# Antibody binding to a bacterial VRR-NUC domain-containing protein

Target, a VRR-NUC domain-containing protein: MTPEGKVKKQVKKILDDIGAYHFSPMTAGFGRSGVPDIIACVKGKFIGIECKAGKNEPTLLQKHNMKLINQSGGLSIVVNESNIEALLTLVKEI

Starting Fv, heavy chain (HC) and light chain (LC), each numbered sequentially: VH: EVQLQQSGPELVKPGASVKMSCKASGYDFTYDLMNWVKQSHGKSLEWIGRIIVTVGGTFYNQKFKGKATLTVDKSSRTAHMELRSLTSADSALYFCVRAGLQGLQVMDYWGQGTTVTVSS VL: DILLTQSPAILSVSPGERVSFSCRASQSVRNFLHWYQQRTNGSPRLVIKYADTLESGIPSRFSGSGSGTDFTLSINSVESEDIADYYCQQDYGGIVTFGGGTKLEIK

This is the structural model for those sequences.
Amino acid sequence: MTPEGKVKKQVKKILDDIGAYHFSPMTAGFGRSGVPDIIACVKGKFIGIECKAGKNEPTLLQKHNMKLINQSGGLSIVVNESNIEALLTLVKEI
Amino acid sequence: EVQLQQSGPELVKPGASVKMSCKASGYDFTYDLMNWVKQSHGKSLEWIGRIIVTVGGTFYNQKFKGKATLTVDKSSRTAHMELRSLTSADSALYFCVRAGLQGLQVMDYWGQGTTVTVSS
Amino acid sequence: DILLTQSPAILSVSPGERVSFSCRASQSVRNFLHWYQQRTNGSPRLVIKYADTLESGIPSRFSGSGSGTDFTLSINSVESEDIADYYCQQDYGGIVTFGGGTKLEIK
């Protein structure tokens, strides 16, 4: 399993443990580009979660989508190995 | 341009509390993950904890639980740290340090620091 | 907590010399190791992130290497403005710790 895949697995476990509805968008070339790796509904809140391994940064398109999510009243977070606890805190405190 | 402006020096007596501030400008404070760091006279750095601005959620270094309280006021773009039951061991320089929720969580910008001096 | 041990405590070099700073972690932090410069009376400033990535605005004479438990910050030709304390910091798993620092002096 890739390092990024391990991060995604940890994120999905956190979401499952709190009973959040979530899915991984798959566009097959027809949908919006640069969407977050995981979309979740947590206590009625739309959350975009971008999973990265190590020093990998979100692309400009991914940053643009996170901005659009925020402008619509949703939340977004970039998660790597250093901030899993930040995701846990965020979803608990919504 | 990013700025973190911290409140001025504090001279306080043992047993008192102090509350210091860190005002942010030049970036979107709402999606900040604000850290606090203590620097002692021996120049050692200790991480105190962090606060997620958008929800007010905190995570503390175990050593500082009960000593430090982190809060945020989104409307004034200001993070606060309160230290309670001060002793001479709390005399130090205290920094607020930015790390964003929407980028990699590297502490990439430090405030100028607030000096706390606890004297008997 | 992950202990970071920096050595030596003081490096004394002549201008133009190459200098290397050592940071050793008590367990693997993979590449979640960052380096900070702190000049006298200044705030720490990020120099290297993720072991080897130069922060924007930092001179190219600075470089970083290592992974796991052993990390090195290098300055390939020391200048007087590089006189400072240097700290390593890790954030693997979310808990943050710092090394004890290494002071760079010019002979």

All structures and outcomes here are computed predictions, not measurements.

## The HC loops at target A86 and V78

The first mutant, HC L33→Y with HC I52→V, is predicted to weaken binding. In the parent sequence, L33 grazes target A86, while I52 rests against A86, T89 and L90 on a target helix. The mutant cannot be placed reliably. Tyrosine may crowd the site, or valine may cover too little of the helix.

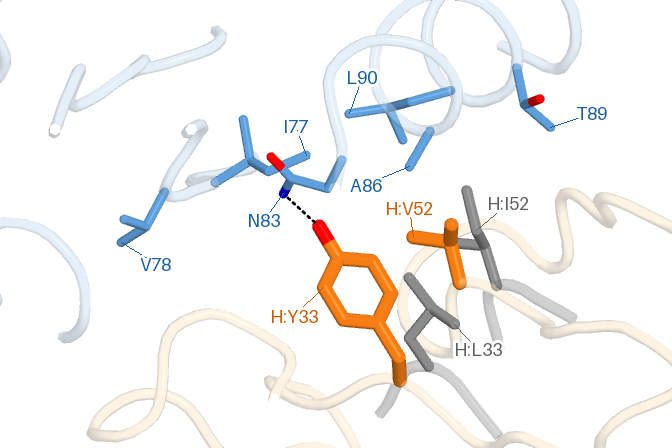
HC L33→Y and I52→V near target A86, T89 and L90, with old side chains gray, new ones orange and target residues blue. Only one of the repeated predictions is pictured each time, with dashes for its possible hydrogen bonds; the text goes by what most predictions agree on, which may be fewer bonds.

HC L101→V with HC G103→S is predicted to diminish binding sharply. L101 lies against target I77 and forms a backbone hydrogen bond with V78, which G103 just brushes. No dependable binding position emerges for the mutant. Pairing with a target strand may tolerate neither a branch so close to the backbone nor the loss of glycine's flexibility.

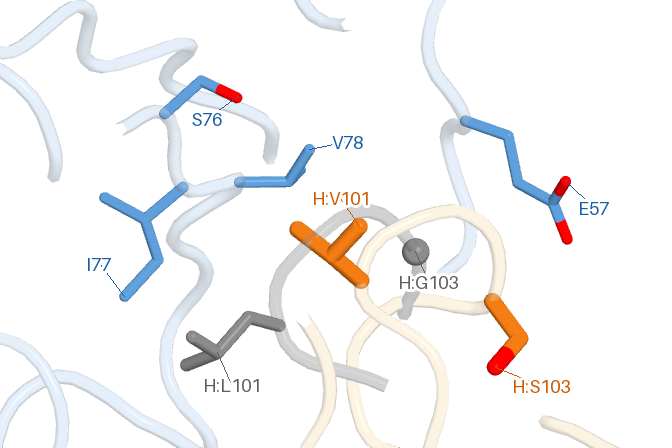
HC L101→V and G103→S with target E57, S76, I77 and V78.

## The patches around target N83 and N70

Together, HC Q105→P and LC D91→N are predicted to boost binding. Proline keeps glutamine's contact with target N83 and adds N80, LC N91 stays against S82, and HC V55 gains contact with I94. Proline may stiffen CDR-H3, while asparagine removes a negative charge near an acidic stretch of the target. Either could help, and both enter the parent sequence.

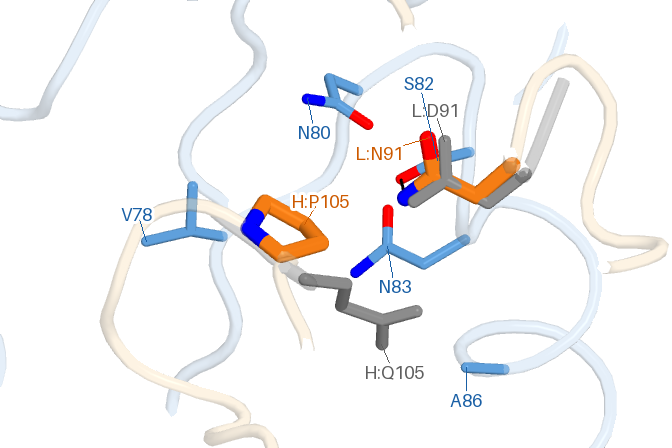
HC Q105→P and LC D91→N with target V78, N80, S82, N83 and A86.

HC Y31→F leaves predicted binding about the same. The ring still meets target N70 and now touches L75 too. The hydroxyl seems dispensable in this background, but the parent sequence keeps tyrosine.

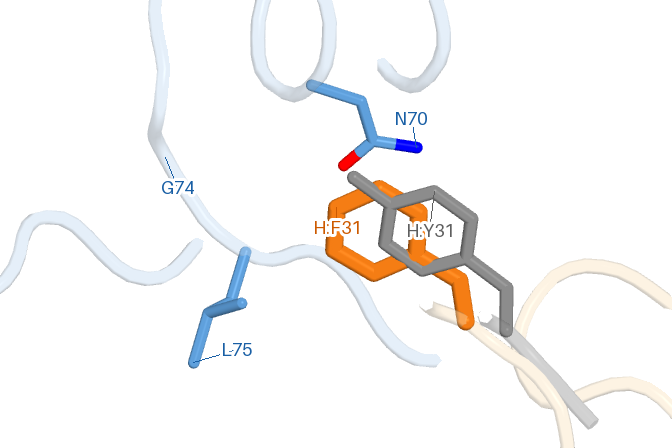
HC Y31→F with target N70, G74 and L75.

HC P105→L is predicted to weaken binding greatly. Proline sits against target N80 and N83, whereas the leucine mutant has no reliable placement. Since the starting glutamine is accommodated, leucine's branched, nonpolar bulk may be a poor match for this polar patch.

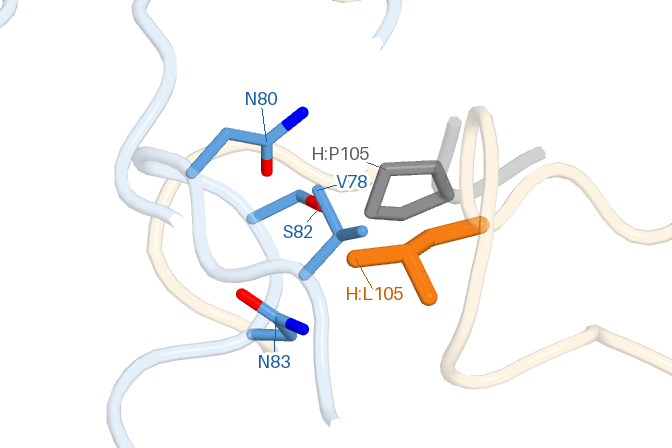
HC P105→L with target V78, N80, S82 and N83.

## The target's central strand and C-terminal helix

Combining HC R50→I and HC L101→H is predicted to diminish binding. Isoleucine cannot replace arginine's salt bridge to target E85, and histidine keeps neither the I77 contact nor the backbone bond to V78. HC Q102 also loses its hydrogen bond to S76. HC T54 gains contact with L75, which apparently does not make up for these losses.

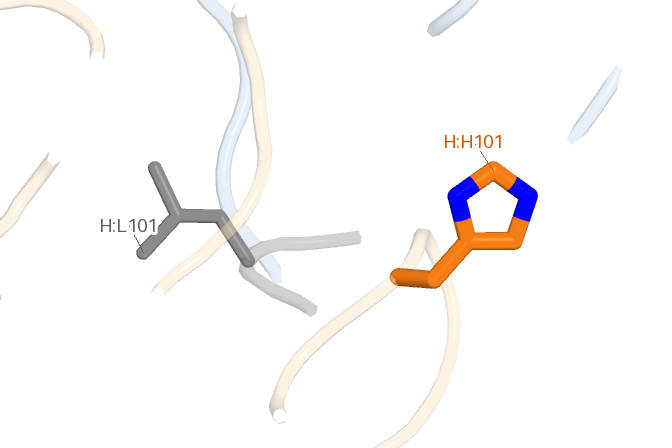
HC L101→H, with the old binder laid onto the new pose and no target residue close enough to draw.

A large drop in binding is predicted for HC G57→L. Glycine lies just within reach of target T89 and E93, and with leucine the complex becomes uncertain. There may be no room for this side chain, or CDR-H2 may need a backbone shape that favors glycine.

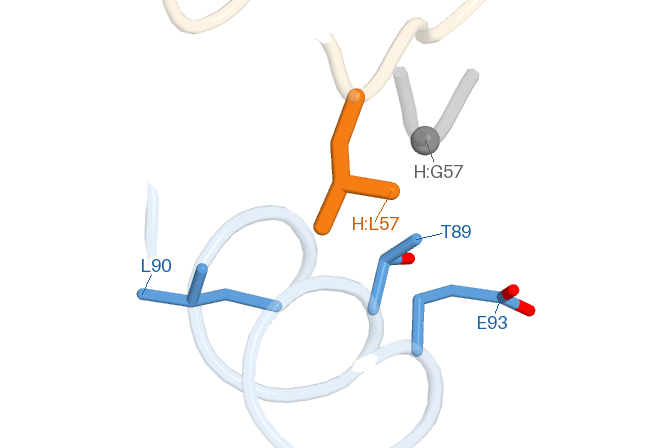
HC G57→L with target T89, L90 and E93.

## The target loop from G54 to E57

HC L104→G with LC Y50→V is predicted to weaken binding severely. L104 lies along target K55 and E57, while Y50 covers G54 and K55 and hydrogen-bonds to N80. The mutant finds no trustworthy position, plausibly because both mutations strip side-chain surface from the same target loop.

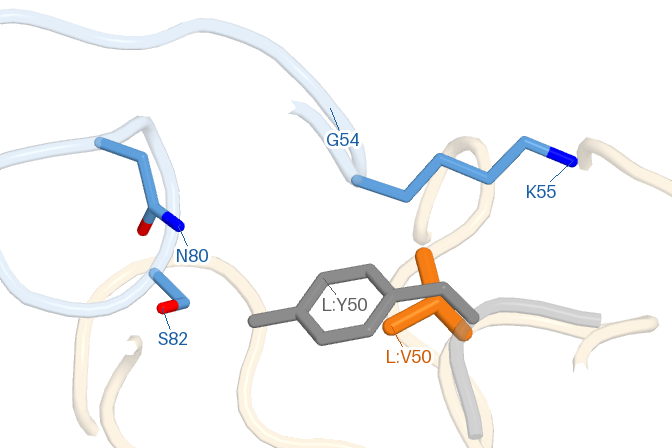
LC Y50→V with target G54, K55, N80 and S82.

On its own, HC L104→R is predicted to diminish binding. Arginine only skims target E57 and gives up K55, and HC P105 loses N80. Although a salt bridge to E57 looks possible, none forms. The site seems to prefer leucine against the carbon stems of these charged residues.

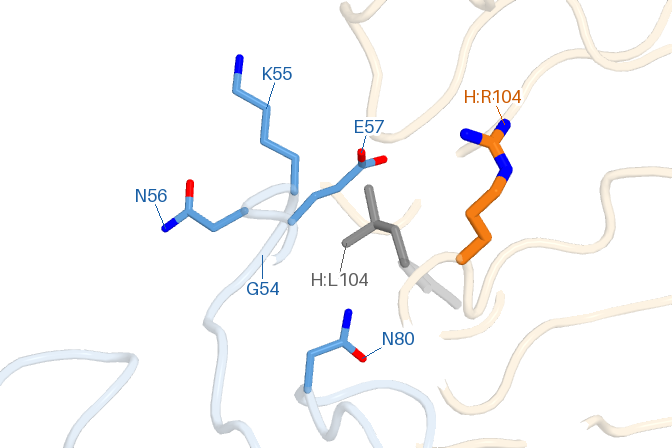
HC L104→R with target G54, K55, N56, E57 and N80.

## The contacts at target N70, K55 and E85

HC F59→L with HC Q102→N is predicted to strengthen binding. Leucine keeps the contact with target E85. Glutamine hydrogen-bonds to N70 and S76, whereas asparagine retains the N70 bond, bonds to the S76 backbone and nestles against that residue. The shorter amide may fit the strand more closely, though its effect is not isolated. Both mutations are carried forward.

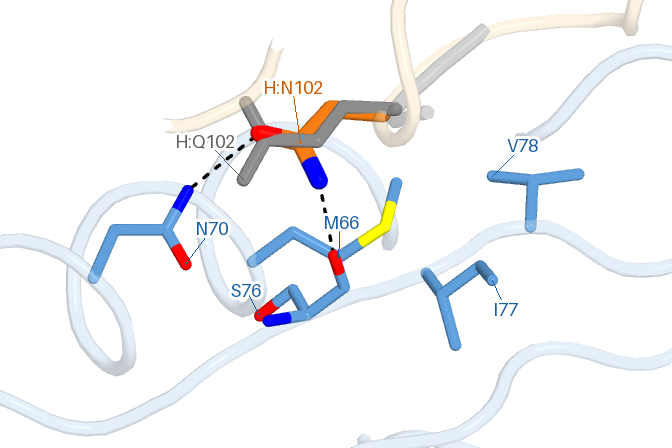
HC Q102→N with target M66, N70, S76, I77 and V78.

The triple mutant HC Y31→F, HC L104→Q and LC T53→D is predicted to weaken binding. In the current parent sequence, Y31 hydrogen-bonds to the backbone of target N70 and G74, and phenylalanine loses these bonds. Q104 trades leucine's contacts with K55 and N56 for a bond to the K55 backbone, while keeping E57. LC D53, like threonine, only grazes K55. HC T54 gains L90, but HC N102 loses its bonds to N70 and S76, and HC R50 its bond to T89.

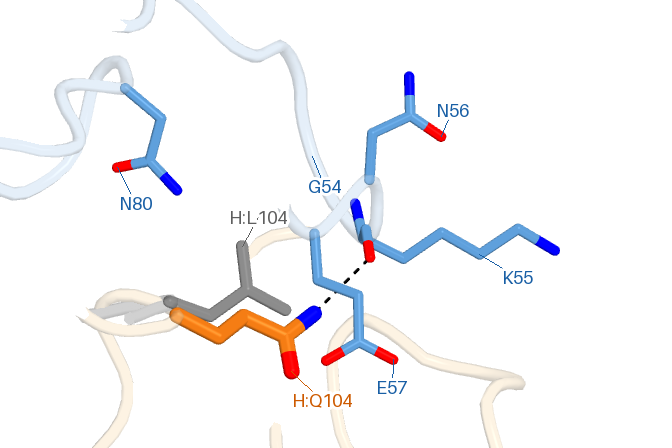
HC L104→Q with target G54, K55, N56, E57 and N80.

Without the LC mutation, HC Y31→F and HC L104→Q are still predicted to diminish binding. The same contacts change, so LC D53 is not needed to explain the decline. The new bond from Q104 apparently cannot offset the packing and hydrogen bonds lost.

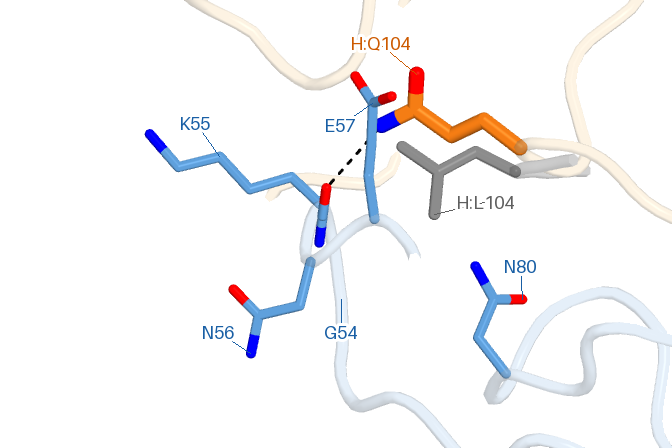
HC L104→Q beside target K55, N56 and E57, with G54 and N80 also drawn.

Pairing HC Y31→F with the reversion HC L59→F is predicted to weaken binding. F31 still touches target N70 and L75 but lacks tyrosine's hydrogen bonds, and either residue at HC 59 meets E85. The lost bonds or the bulkier F59 could be responsible.

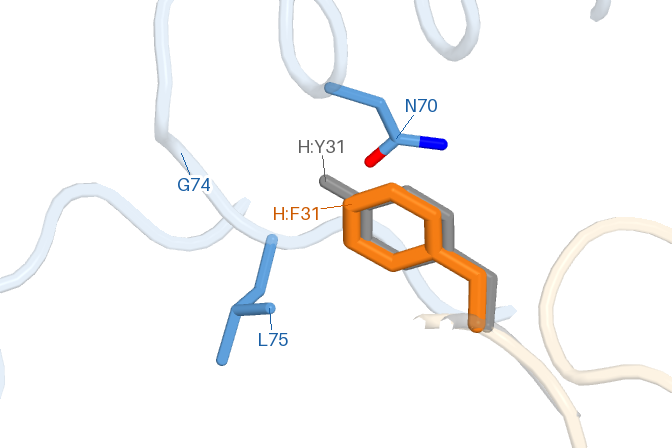
HC Y31→F with target N70, G74 and L75.

HC G56→N, HC L59→Y and LC Y50→L together leave predicted binding essentially unchanged. HC N56 gives up glycine's faint contact with target E93, and Y59 stays on E85. LC L50 keeps K55 but loses G54 and the N80 bond. Elsewhere, HC L104 loses K55 and LC Y92 gains E81. The changes may offset one another, and none is retained.

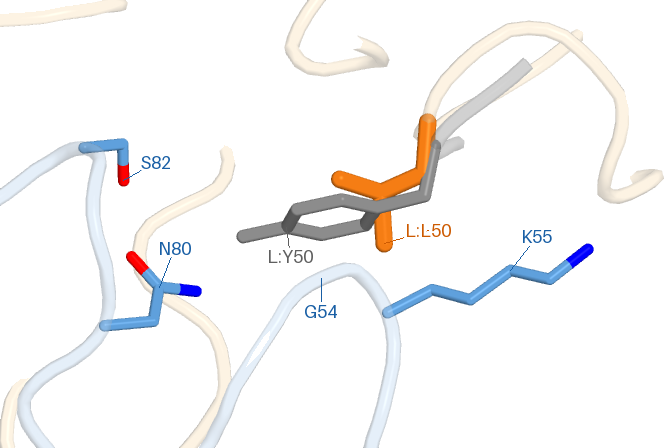
LC Y50→L with target G54, K55, N80 and S82.

HC Y31→F, this time with HC T54→V and HC V106→I, is predicted to boost binding. F31 again keeps target N70 and L75 while losing its hydrogen bonds. V54 touches L75 as threonine does, and HC 106 has no lasting target contact before or after. Nonpolar valine may suit L75 better, and isoleucine may support CDR-H3 from within, but the contacts do not settle which matters. All three join the parent sequence.

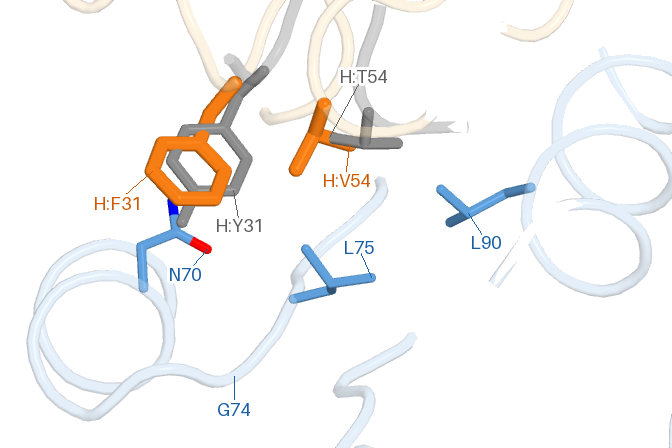
HC Y31→F and T54→V with target N70, G74, L75 and L90.

## Where HC and LC meet, around target S82

HC G103→F with LC F32→I is predicted to diminish binding greatly. The antibody shifts to a different position. F103 presses on target V78, which glycine only brushes, while I32 retains just S82 from a patch that also includes G54, N80 and E81. Added bulk at the strand, loss of the broad LC ring, or both may drive the shift.

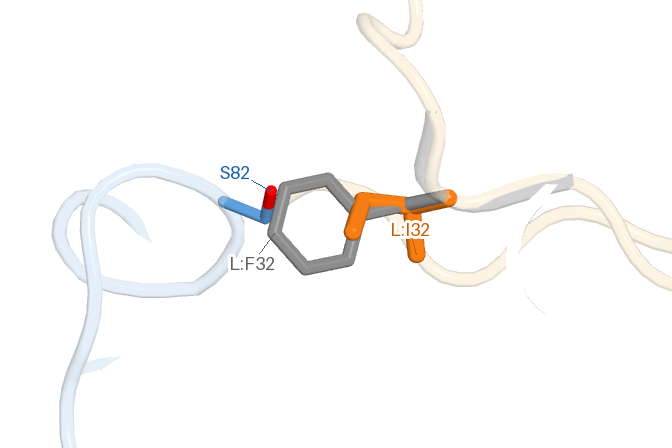
LC F32→I and target S82, with the old binder laid onto the new pose.

HC L104→Q with HC P105→N is predicted to weaken binding. Q104 keeps target E57 but loses K55 and N56. N105 stays on N83 and bonds to the S82 backbone, but loses N80. HC N102 also gives up its N70 bond and its packing against S76, and HC L59 leaves E85, suggesting a disturbance beyond the mutated residues.

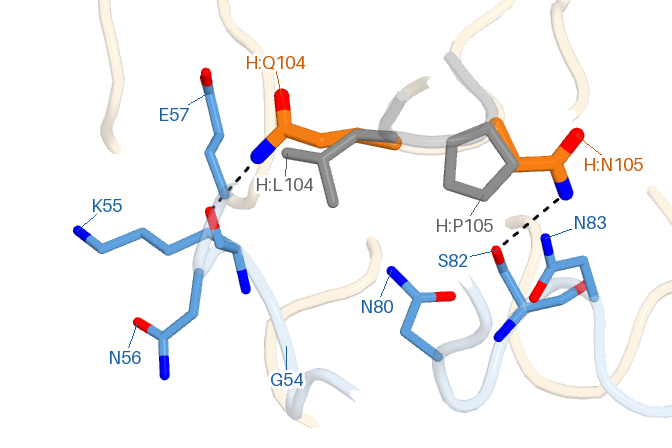
HC L104→Q and P105→N with target G54, K55, N56, E57, N80, S82 and N83.

LC V96→P is predicted to strengthen binding. Neither residue makes lasting contact with the target. HC R50 gains packing against target T89, while LC G94 loses its backbone bond to S82. The benefit is presumably indirect, perhaps through the shape of CDR-L3 or the fit between the chains, and the mutation is kept.

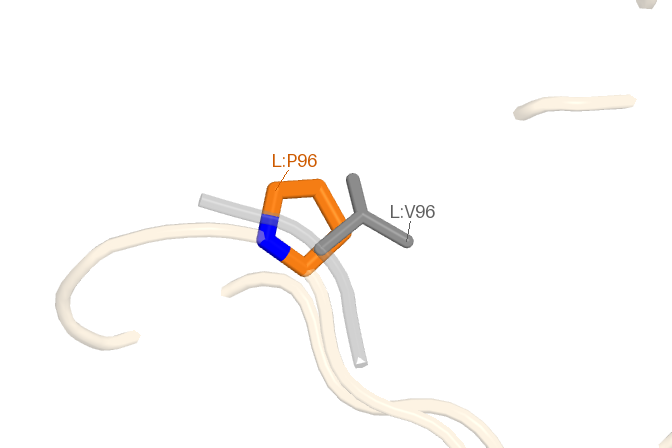
LC V96→P, with no target residue close enough to draw.

## The interface as a whole

The best design carries HC Y31→F, T54→V, F59→L, Q102→N, Q105→P and V106→I, plus LC D91→N and V96→P. It is predicted to bind far more strongly than the starting Fv, with a confidently modelled interface.

Final sequence: VH: EVQLQQSGPELVKPGASVKMSCKASGYDFTFDLMNWVKQSHGKSLEWIGRIIVVVGGTLYNQKFKGKATLTVDKSSRTAHMELRSLTSADSALYFCVRAGLNGLPIMDYWGQGTTVTVSS VL: DILLTQSPAILSVSPGERVSFSCRASQSVRNFLHWYQQRTNGSPRLVIKYADTLESGIPSRFSGSGSGTDFTLSINSVESEDIADYYCQQNYGGIPTFGGGTKLEIK

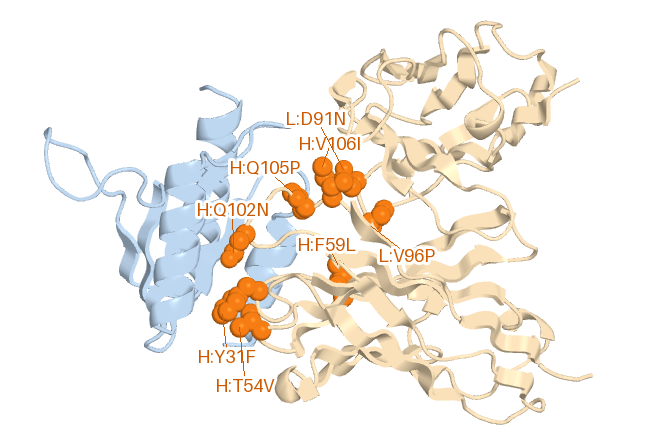
The final complex, with the target pale blue, the binder pale orange and side chains that differ from the start as orange spheres.

The predictions favor a CDR-H3 that follows the target strand closely: leucine at HC 101 against I77 and paired with the V78 backbone, a short amide at HC 102 for N70 and S76, and glycine at HC 103. They also favor leucine at HC 104 along K55 and E57, and proline at HC 105 against N80 and N83.

Nonpolar HC I52, V54 and V55 cover target L75 and the helix face from A86 to E93. An aromatic ring at HC 31 meets N70, HC L59 meets E85, and HC R50 hydrogen-bonds to T89. LC F32 spans G54, E81 and S82, while LC Y50 covers G54 and K55, although leucine there is tolerated in one combination. LC R30, K49 and D52 supply opposite charges for E81, E57 and K55, respectively, and proline at LC 96 helps without direct contact.

The predictions argue most directly against leucine at HC 57 or 105 and arginine at HC 104. Glutamine at HC 104, replacing HC L101 or G103, and shrinking HC I52 or LC F32 also look unfavorable, though that evidence comes only from combined mutations.